The antibody covered a mostly helical surface of a nucleotidyltransferase from Pseudomonadota, along with an acidic loop between two of the helices.

Target: MANSDRFDIAHTQYKRALDRLHEVVALDESDIIRDSLIQRFEFTYELAWKCMFYWLRDQGEQVPEMQKPILAAAFRCELIDDPKLWEEIKKQRDETSHTYNEANAVSVSAFVRRMALPEFDHFSQKLATL

Starting Fv: VH: QVQLVQSGAEVKKPGASVKVSCKASGYNFTGYRMHWVRQAPGQGLEWMGYISPYTGTTSYHQNFKDRVTMTRDTSISTAYMELSRLRSDDTAVYYCARRFGFRKSRKGGNIWGQGTTVTVSS VL: DIVMSQSPSSLSASVGDRVTITCKSSQSLYSDFFGINFLAWYQQKPGKSPKLLIYWASIRASGVPDRFSGSGSGTDFTLTISSLQPEDFATYYCQQSYSGYTFGQGTKLEIK

Folding the sequences together gives this model.
Amino acid sequence: MANSDRFDIAHTQYKRALDRLHEVVALDESDIIRDSLIQRFEFTYELAWKCMFYWLRDQGEQVPEMQKPILAAAFRCELIDDPKLWEEIKKQRDETSHTYNEANAVSVSAFVRRMALPEFDHFSQKLATL
Amino acid sequence: QVQLVQSGAEVKKPGASVKVSCKASGYNFTGYRMHWVRQAPGQGLEWMGYISPYTGTTSYHQNFKDRVTMTRDTSISTAYMELSRLRSDDTAVYYCARRFGFRKSRKGGNIWGQGTTVTVSS
Amino acid sequence: DIVMSQSPSSLSASVGDRVTITCKSSQSLYSDFFGINFLAWYQQKPGKSPKLLIYWASIRASGVPDRFSGSGSGTDFTLTISSLQPEDFATYYCQQSYSGYTFGQGTKLEIK
């Protein structure tokens, strides 16, 4: 199947968001850098599952526009191959949506640098094969 | 056809290193993680780790973390596993495998290389 | 690590028999988030690489005969061969992929 305009737009936005996340991860940690890192993580994650959503709909999958069903369908359709890591990414993203907490922000920042960013890079290459 | 072809058998002395290659064909090499699994004579299967070919990012089982290095060359669609400080109980058949791709497709499903026998003896 | 225990370690059976192999994990392999059990079954013949038979506990891989079936959930899983054929002489492994990648010790199936 050909990819839709919505998928192509989301994919372009994802690549840009991922580049911006790399820029901030390359800098030494500070409270300002950490806040920027978390914001860029949030955007990159949202665009990742939006890419999944549009691609799955282009394939004829009936999936609601909700994060958990989309991630589950992405795994079943082999769009992602480390489902436990994506579950953790979602949990970490959820942590950023609540009342801010410095200890939590430090923890999320460390997770993004060590775990999420490499997975977003892997996913970016997977999207390029579609 | 999707295919993983590994390098030939190796005989090594204790203390040496071995580097096994795994050449992929018939699919987009960078879009799938590559796993390494070994099997000692008369024993079961033992997962060693994986590499993401695009990023070079690895995940190693703790039993191998100090001695294994997984790499790749994307220009020739080849993954490598290097095991250092070999000892006699590293004698095994070493497999590369692509675990992702369970759906029916022209890209194939779960795919294993033919195996590479590594013998470590003094 | 999640420990995977298979039983029996070996068995002998005749062509046409129904064969059952069990696999038990030290913790649940069911993900409520994904709605699947992270359990696979592999077949390995002497001198050959492993071949995937069953994934997600119960789904047959492409090209696998319907005499092979998988069942179970959580910690207890079963591979069944409904009518044993001569080519089914092999060693069978379960594998979890819930947390890391751990294989059972194997079950050697010999055909009389």

All structures and binding outcomes here were computed from modeled complexes, not measured. Numbering is sequential along each chain, with no antibody scheme. Binder residues are marked VH or VL, and unmarked residues belong to the target. Each variant was compared with the best design so far, called the reference.

## Variant 1: VH 31

Due to a change of G to V at VH position 31, the predicted interaction was reinforced. The glycine, in CDR-H1, had only grazed H122, K126 and T129, whereas valine packed against K126, plausibly using the hydrocarbon stretch of the lysine side chain.

Elsewhere, VH F102 gained packing on F75 and lost its backbone hydrogen bond to E78, while VH N28 eased off T129 and VH F100 off D81. This variant became the reference.

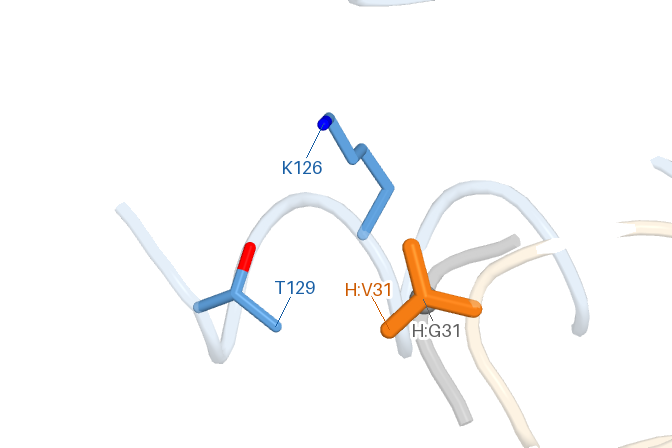
G to V at VH position 31, with the old side chain in gray, the new one in orange and target residues K126 and T129 in blue. Dashes in these pictures mark polar contacts in a single prediction; some don't hold up in repeat predictions, and the text doesn't count them.

## Variant 2: VH 31, 33 and 102

The likely effect of V to N at VH position 31, R to F at VH position 33 and F to W at VH position 102 was much weaker predicted binding. The complex could not be modeled reliably, so only the old contacts offered clues.

VH R33 had formed salt bridges with D81 and E119 and packed on H122. Phenylalanine cannot pair with those acids, making it a reasonable suspect. However, the packing of VH V31 on K126 and VH F102 on F75 was also at stake. None of the changes was kept.

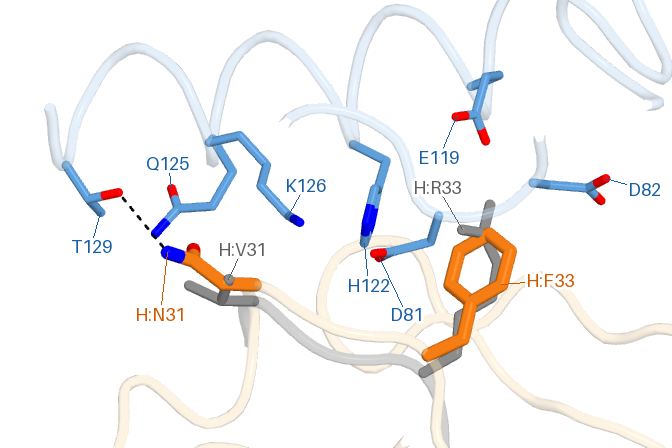
V to N at VH position 31 and R to F at VH position 33, shown with D81, E119, H122 and K126.

## Variant 3: VH 28 and 57

N to T at VH position 28, together with T to I at VH position 57, was predicted to be favorable. In CDR-H1, the asparagine had brushed Q125 and T129, and threonine settled against T129. In CDR-H2, isoleucine packed on P118 just as threonine had.

A more nonpolar partner may have suited the proline ring, but neither change was tested alone. Both entered the reference.

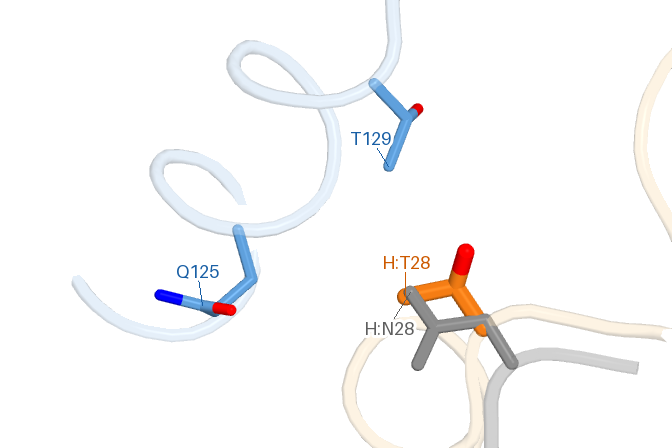
N to T at VH position 28, shown with Q125 and T129.

## Variant 4: VL 33

With F changed to N at VL position 33, the antibody was expected to bind far less strongly. This CDR-L1 phenylalanine had rested against K68, L71, E87 and K90. Although most of those residues are charged, their carbon chains can make a bed for an aromatic ring. A small polar amide probably could not cover it, though no dependable pose emerged to confirm this. The phenylalanine stayed.

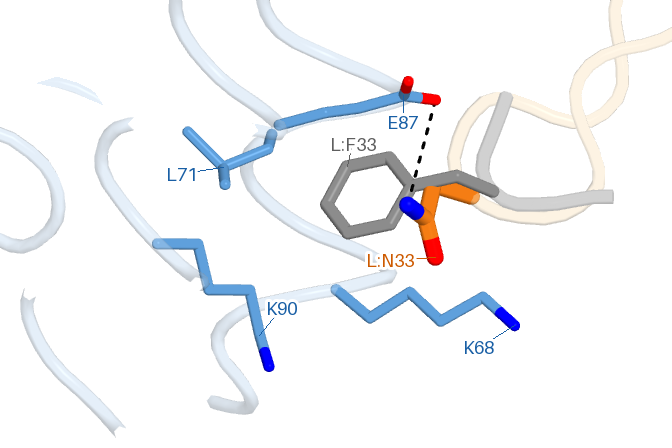
F to N at VL position 33, shown with K68, L71, E87 and K90.

## Variant 5: VH 31, VL 34 and 36

Due to V to A at VH position 31, F to Y at VL position 34 and I to V at VL position 36, the modeled interaction was strengthened.

VL F34, in CDR-L1, had packed on A72, F75, P83 and E87, with a backbone hydrogen bond to R76. Tyrosine packed on L71, A72, F75 and P83 and hydrogen-bonded to the P83 backbone. It thus kept a ring on this nonpolar patch while adding a polar anchor.

The other side chains shrank. VH A31 kept the packing on K126 but lacked valine's packing on Q125 and backbone hydrogen bond to H122. VL V36 lost isoleucine's contact with F75. Meanwhile, VH T30 gained packing on Q125, and VH R33 gained packing and a backbone hydrogen bond with D81. The tyrosine was an attractive explanation, but its share could not be separated. All three changes were carried forward.

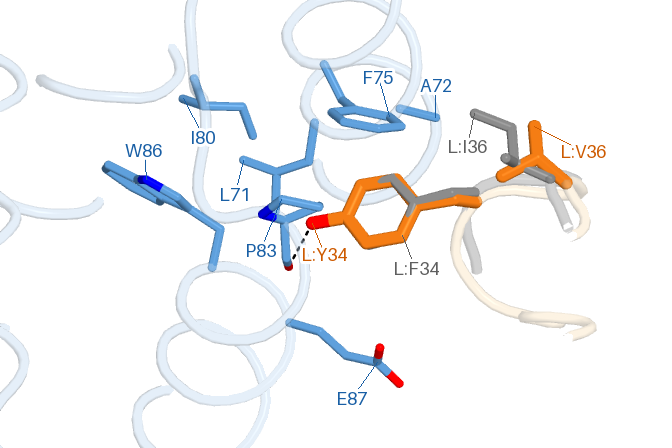
F to Y at VL position 34 and I to V at VL position 36, shown with L71, A72, F75 and P83.

## Variant 6: VH 54, VL 34 and 98

The predicted effect of Y to L at VH position 54, Y to W at VL position 34 and Y to L at VL position 98 was that binding got much weaker.

VH Y54 had lain against D121 and Q125, VL Y34 had occupied the patch around F75, and VL Y98 in CDR-L3 had skimmed K84. Each replacement altered shape and removed a hydroxyl. Without a trustworthy pose, the damage could not be traced to any one of them, and the reference stood.

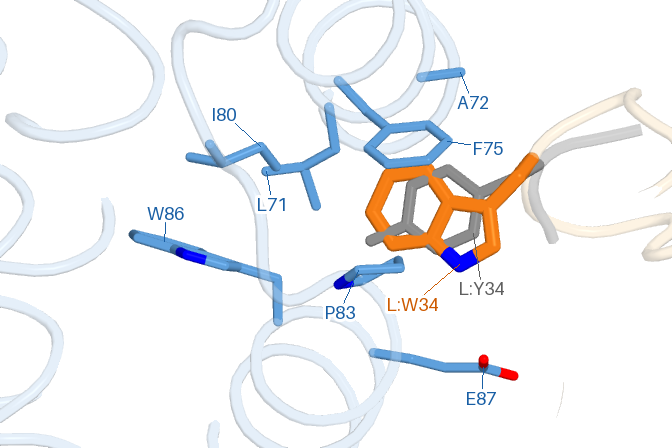
Y to W at VL position 34, shown with L71, A72, F75 and P83.

## Variant 7: VH 52

S to L at VH position 52 was computed to be favorable for binding. The CDR-H2 serine had hydrogen-bonded to H122, and leucine instead packed on both P118 and H122. Nearby, VH T55 moved its packing from P118 to D121, and VH R33 stopped packing on H122.

Covering the proline and histidine rings with a nonpolar side chain was apparently worth more than a hydrogen bond that water could also supply. Leucine joined the reference.

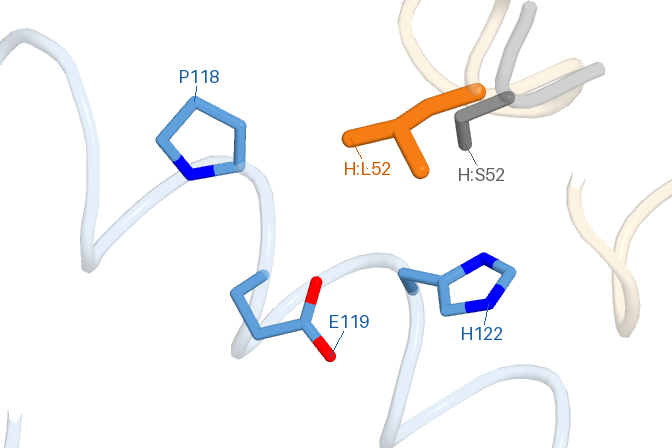
S to L at VH position 52, shown with P118, E119 and H122.

## Variant 8: VL 34

After a change of Y to Q at VL position 34, the antibody was predicted to bind much less strongly. Glutamine still reached A72 and P83, but lost the packing on L71 and F75 and the hydrogen bonds with R76 and P83. VH R103 also lost its hydrogen bond to the R76 backbone.

A flexible amide seemed a poor substitute for a flat ring on this hydrophobic surface. Tyrosine was retained.

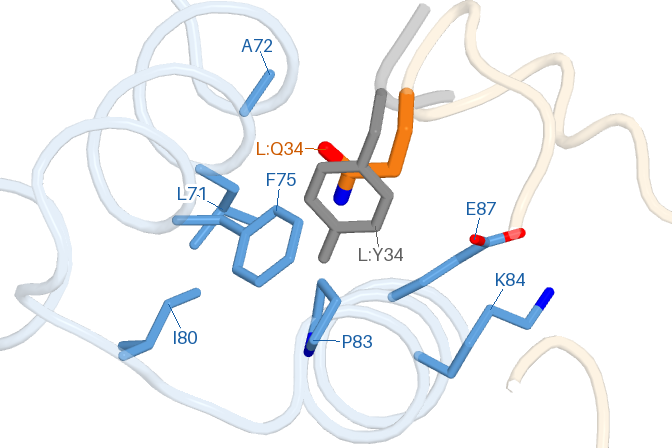
Y to Q at VL position 34, shown with L71, A72, F75 and P83.

## Variant 9: VH 99

With R changed to K at VH position 99, the predicted interaction was essentially undisturbed. Neither residue at this CDR-H3 position made a lasting contact with the target, and the positive charge was preserved, which probably explained the indifference. The reference kept arginine.

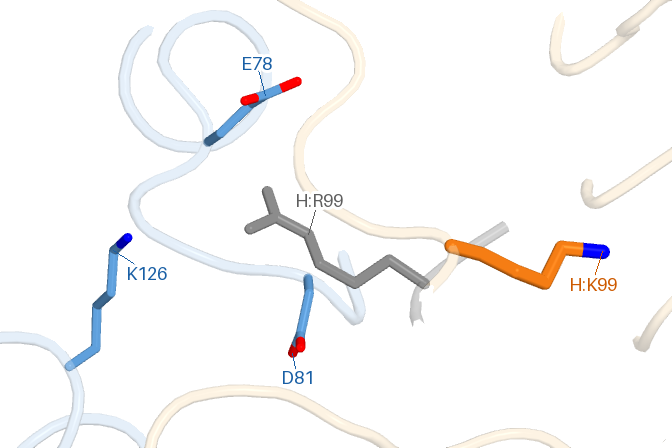
R to K at VH position 99, shown with E78, D81 and K126.

## Variant 10: VL 32, 33 and 98

The expected effect of D to Y at VL position 32, F to K at VL position 33 and Y to W at VL position 98 was far weaker binding. No reliable bound structure emerged.

VL D32 and VL Y98 had made only glancing contact with K68 and K84, respectively. Lysine at VL position 33 removed a well-packed ring and would have put a positive charge near K68 and K90. That explanation agreed with variant 4, although the other changes may have contributed. All were discarded.

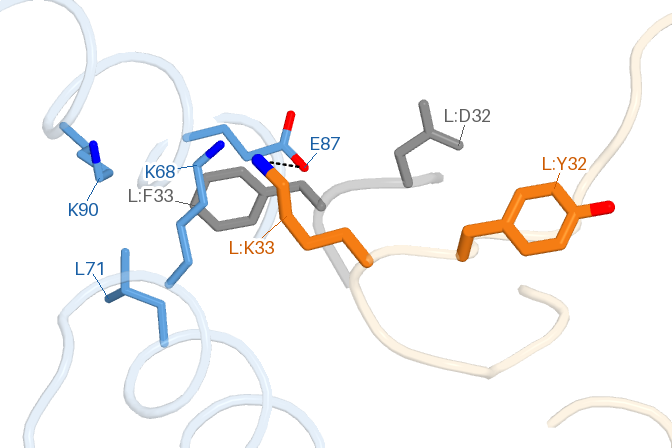
F to K at VL position 33 and D to Y at VL position 32, shown with K68, L71, E87 and K90.

## Variant 11: VH 105 and VL 34

S to T at VH position 105, combined with Y to W at VL position 34, was predicted to be strongly unfavorable. The CDR-H3 serine had just reached E78, and threonine made no persistent contact.

Tryptophan kept tyrosine's packing partners and the bond to the P83 backbone, and extended to W86 and E87. VH A31 and VH F102 also gained packing on K126 and E78, respectively. However, the hydrogen bonds to R76 from VL position 34 and VH R103 disappeared, which may have outweighed those gains. The reference was unchanged.

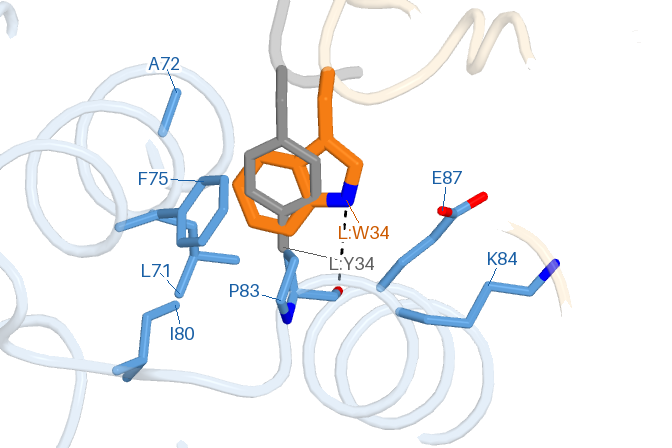
Y to W at VL position 34, shown with L71, F75, P83 and E87.

## Variant 12: VL 34

With Y changed to W at VL position 34 alone, the antibody was expected to bind far less strongly. Tryptophan again added packing on W86 and E87, and this time hydrogen-bonded to E87, but the backbone hydrogen bond to R76 was again missing.

The extra contacts did not explain so large a drop. Perhaps the bulkier ring strained the seating of CDR-L1. This change could by itself have accounted for variants 6 and 11, and it was not adopted.

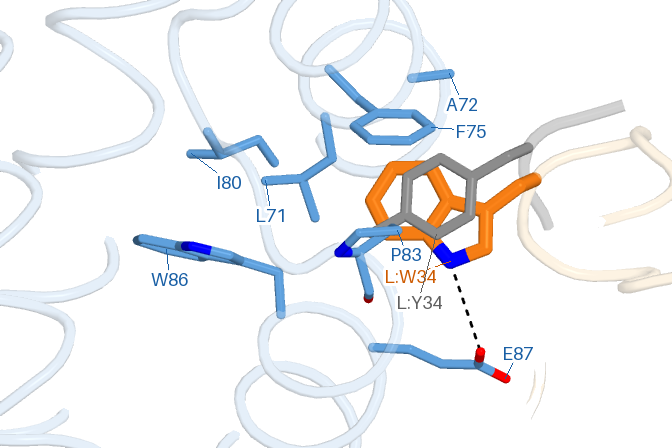
Y to W at VL position 34, shown with F75, P83, W86 and E87.

## Variant 13: VH 54

A change of Y to H at VH position 54 left the modeled interaction about the same. The CDR-H2 tyrosine had packed on D121 and Q125. The smaller histidine ring gave up D121 but stayed against Q125 and hydrogen-bonded to it, apparently an even trade. The reference kept tyrosine.

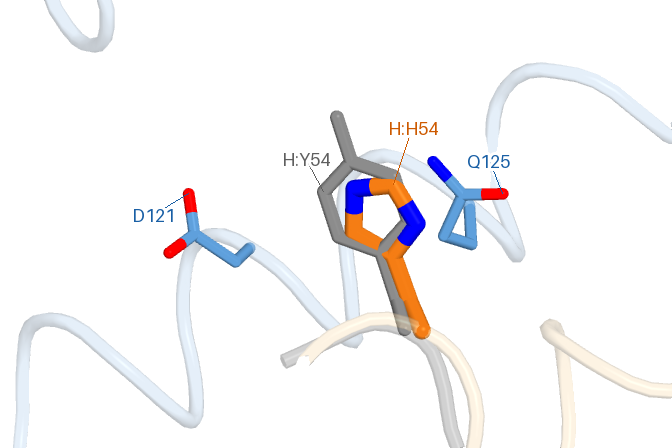
Y to H at VH position 54, shown with D121 and Q125.

## Variant 14: VH 33 and 54

The likely effect of R to N at VH position 33 and Y to K at VH position 54 was much weaker computed binding. Arginine had formed salt bridges with D81, D82 and E119. In a shifted pose, asparagine instead packed on E78 and hydrogen-bonded to K126, while lysine lay on T129, away from tyrosine's partners D121 and Q125.

VL Y34 gained packing on E87, but VH T30 lost its packing on Q125, VH Y32 its hydrogen bond to K126, and VH L52 its packing on H122. Losing the charged anchor plausibly let the antibody slide, though arginine was never replaced alone. Neither change was kept.

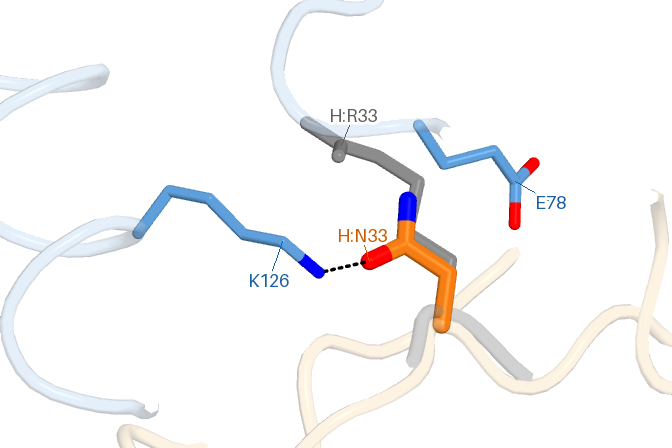
R to N at VH position 33, with the old binder laid onto the new pose, shown with E78 and K126.

## The resulting design

Variant 7 was the best overall, with a confidently modeled interface and far better predicted binding than the start. It carried VH T28, A31, L52 and I57, plus VL Y34 and V36.

Final Fv: VH: QVQLVQSGAEVKKPGASVKVSCKASGYTFTAYRMHWVRQAPGQGLEWMGYILPYTGITSYHQNFKDRVTMTRDTSISTAYMELSRLRSDDTAVYYCARRFGFRKSRKGGNIWGQGTTVTVSS VL: DIVMSQSPSSLSASVGDRVTITCKSSQSLYSDFYGVNFLAWYQQKPGKSPKLLIYWASIRASGVPDRFSGSGSGTDFTLTISSLQPEDFATYYCQQSYSGYTFGQGTKLEIK

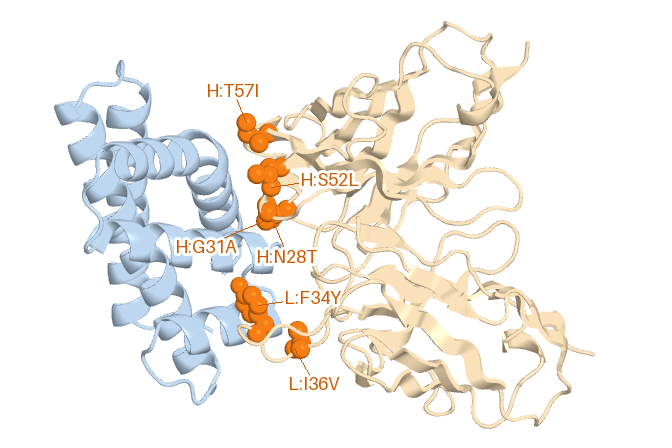
The final complex, with the target in pale blue, the binder in pale orange and side chains that differ from the start as orange spheres.

On the VL side, the predictions favored aromatic rings: VL F33 against K68, L71, E87 and K90, and VL Y34 on the patch around F75 and P83, supported by the untested VL F38 and VL W56. On the VH side, they favored a positive VH R33 facing D81, D82 and E119, and nonpolar bulk over P118 and H122, most clearly from VH L52. A small nonpolar residue suited VH position 31, and either tyrosine or histidine served at VH position 54.

The predictions argued against polar or charged replacements for the CDR-L1 rings, against tryptophan at VL position 34 despite its extra contacts and, less certainly, against removing the arginine that faced the acidic cluster.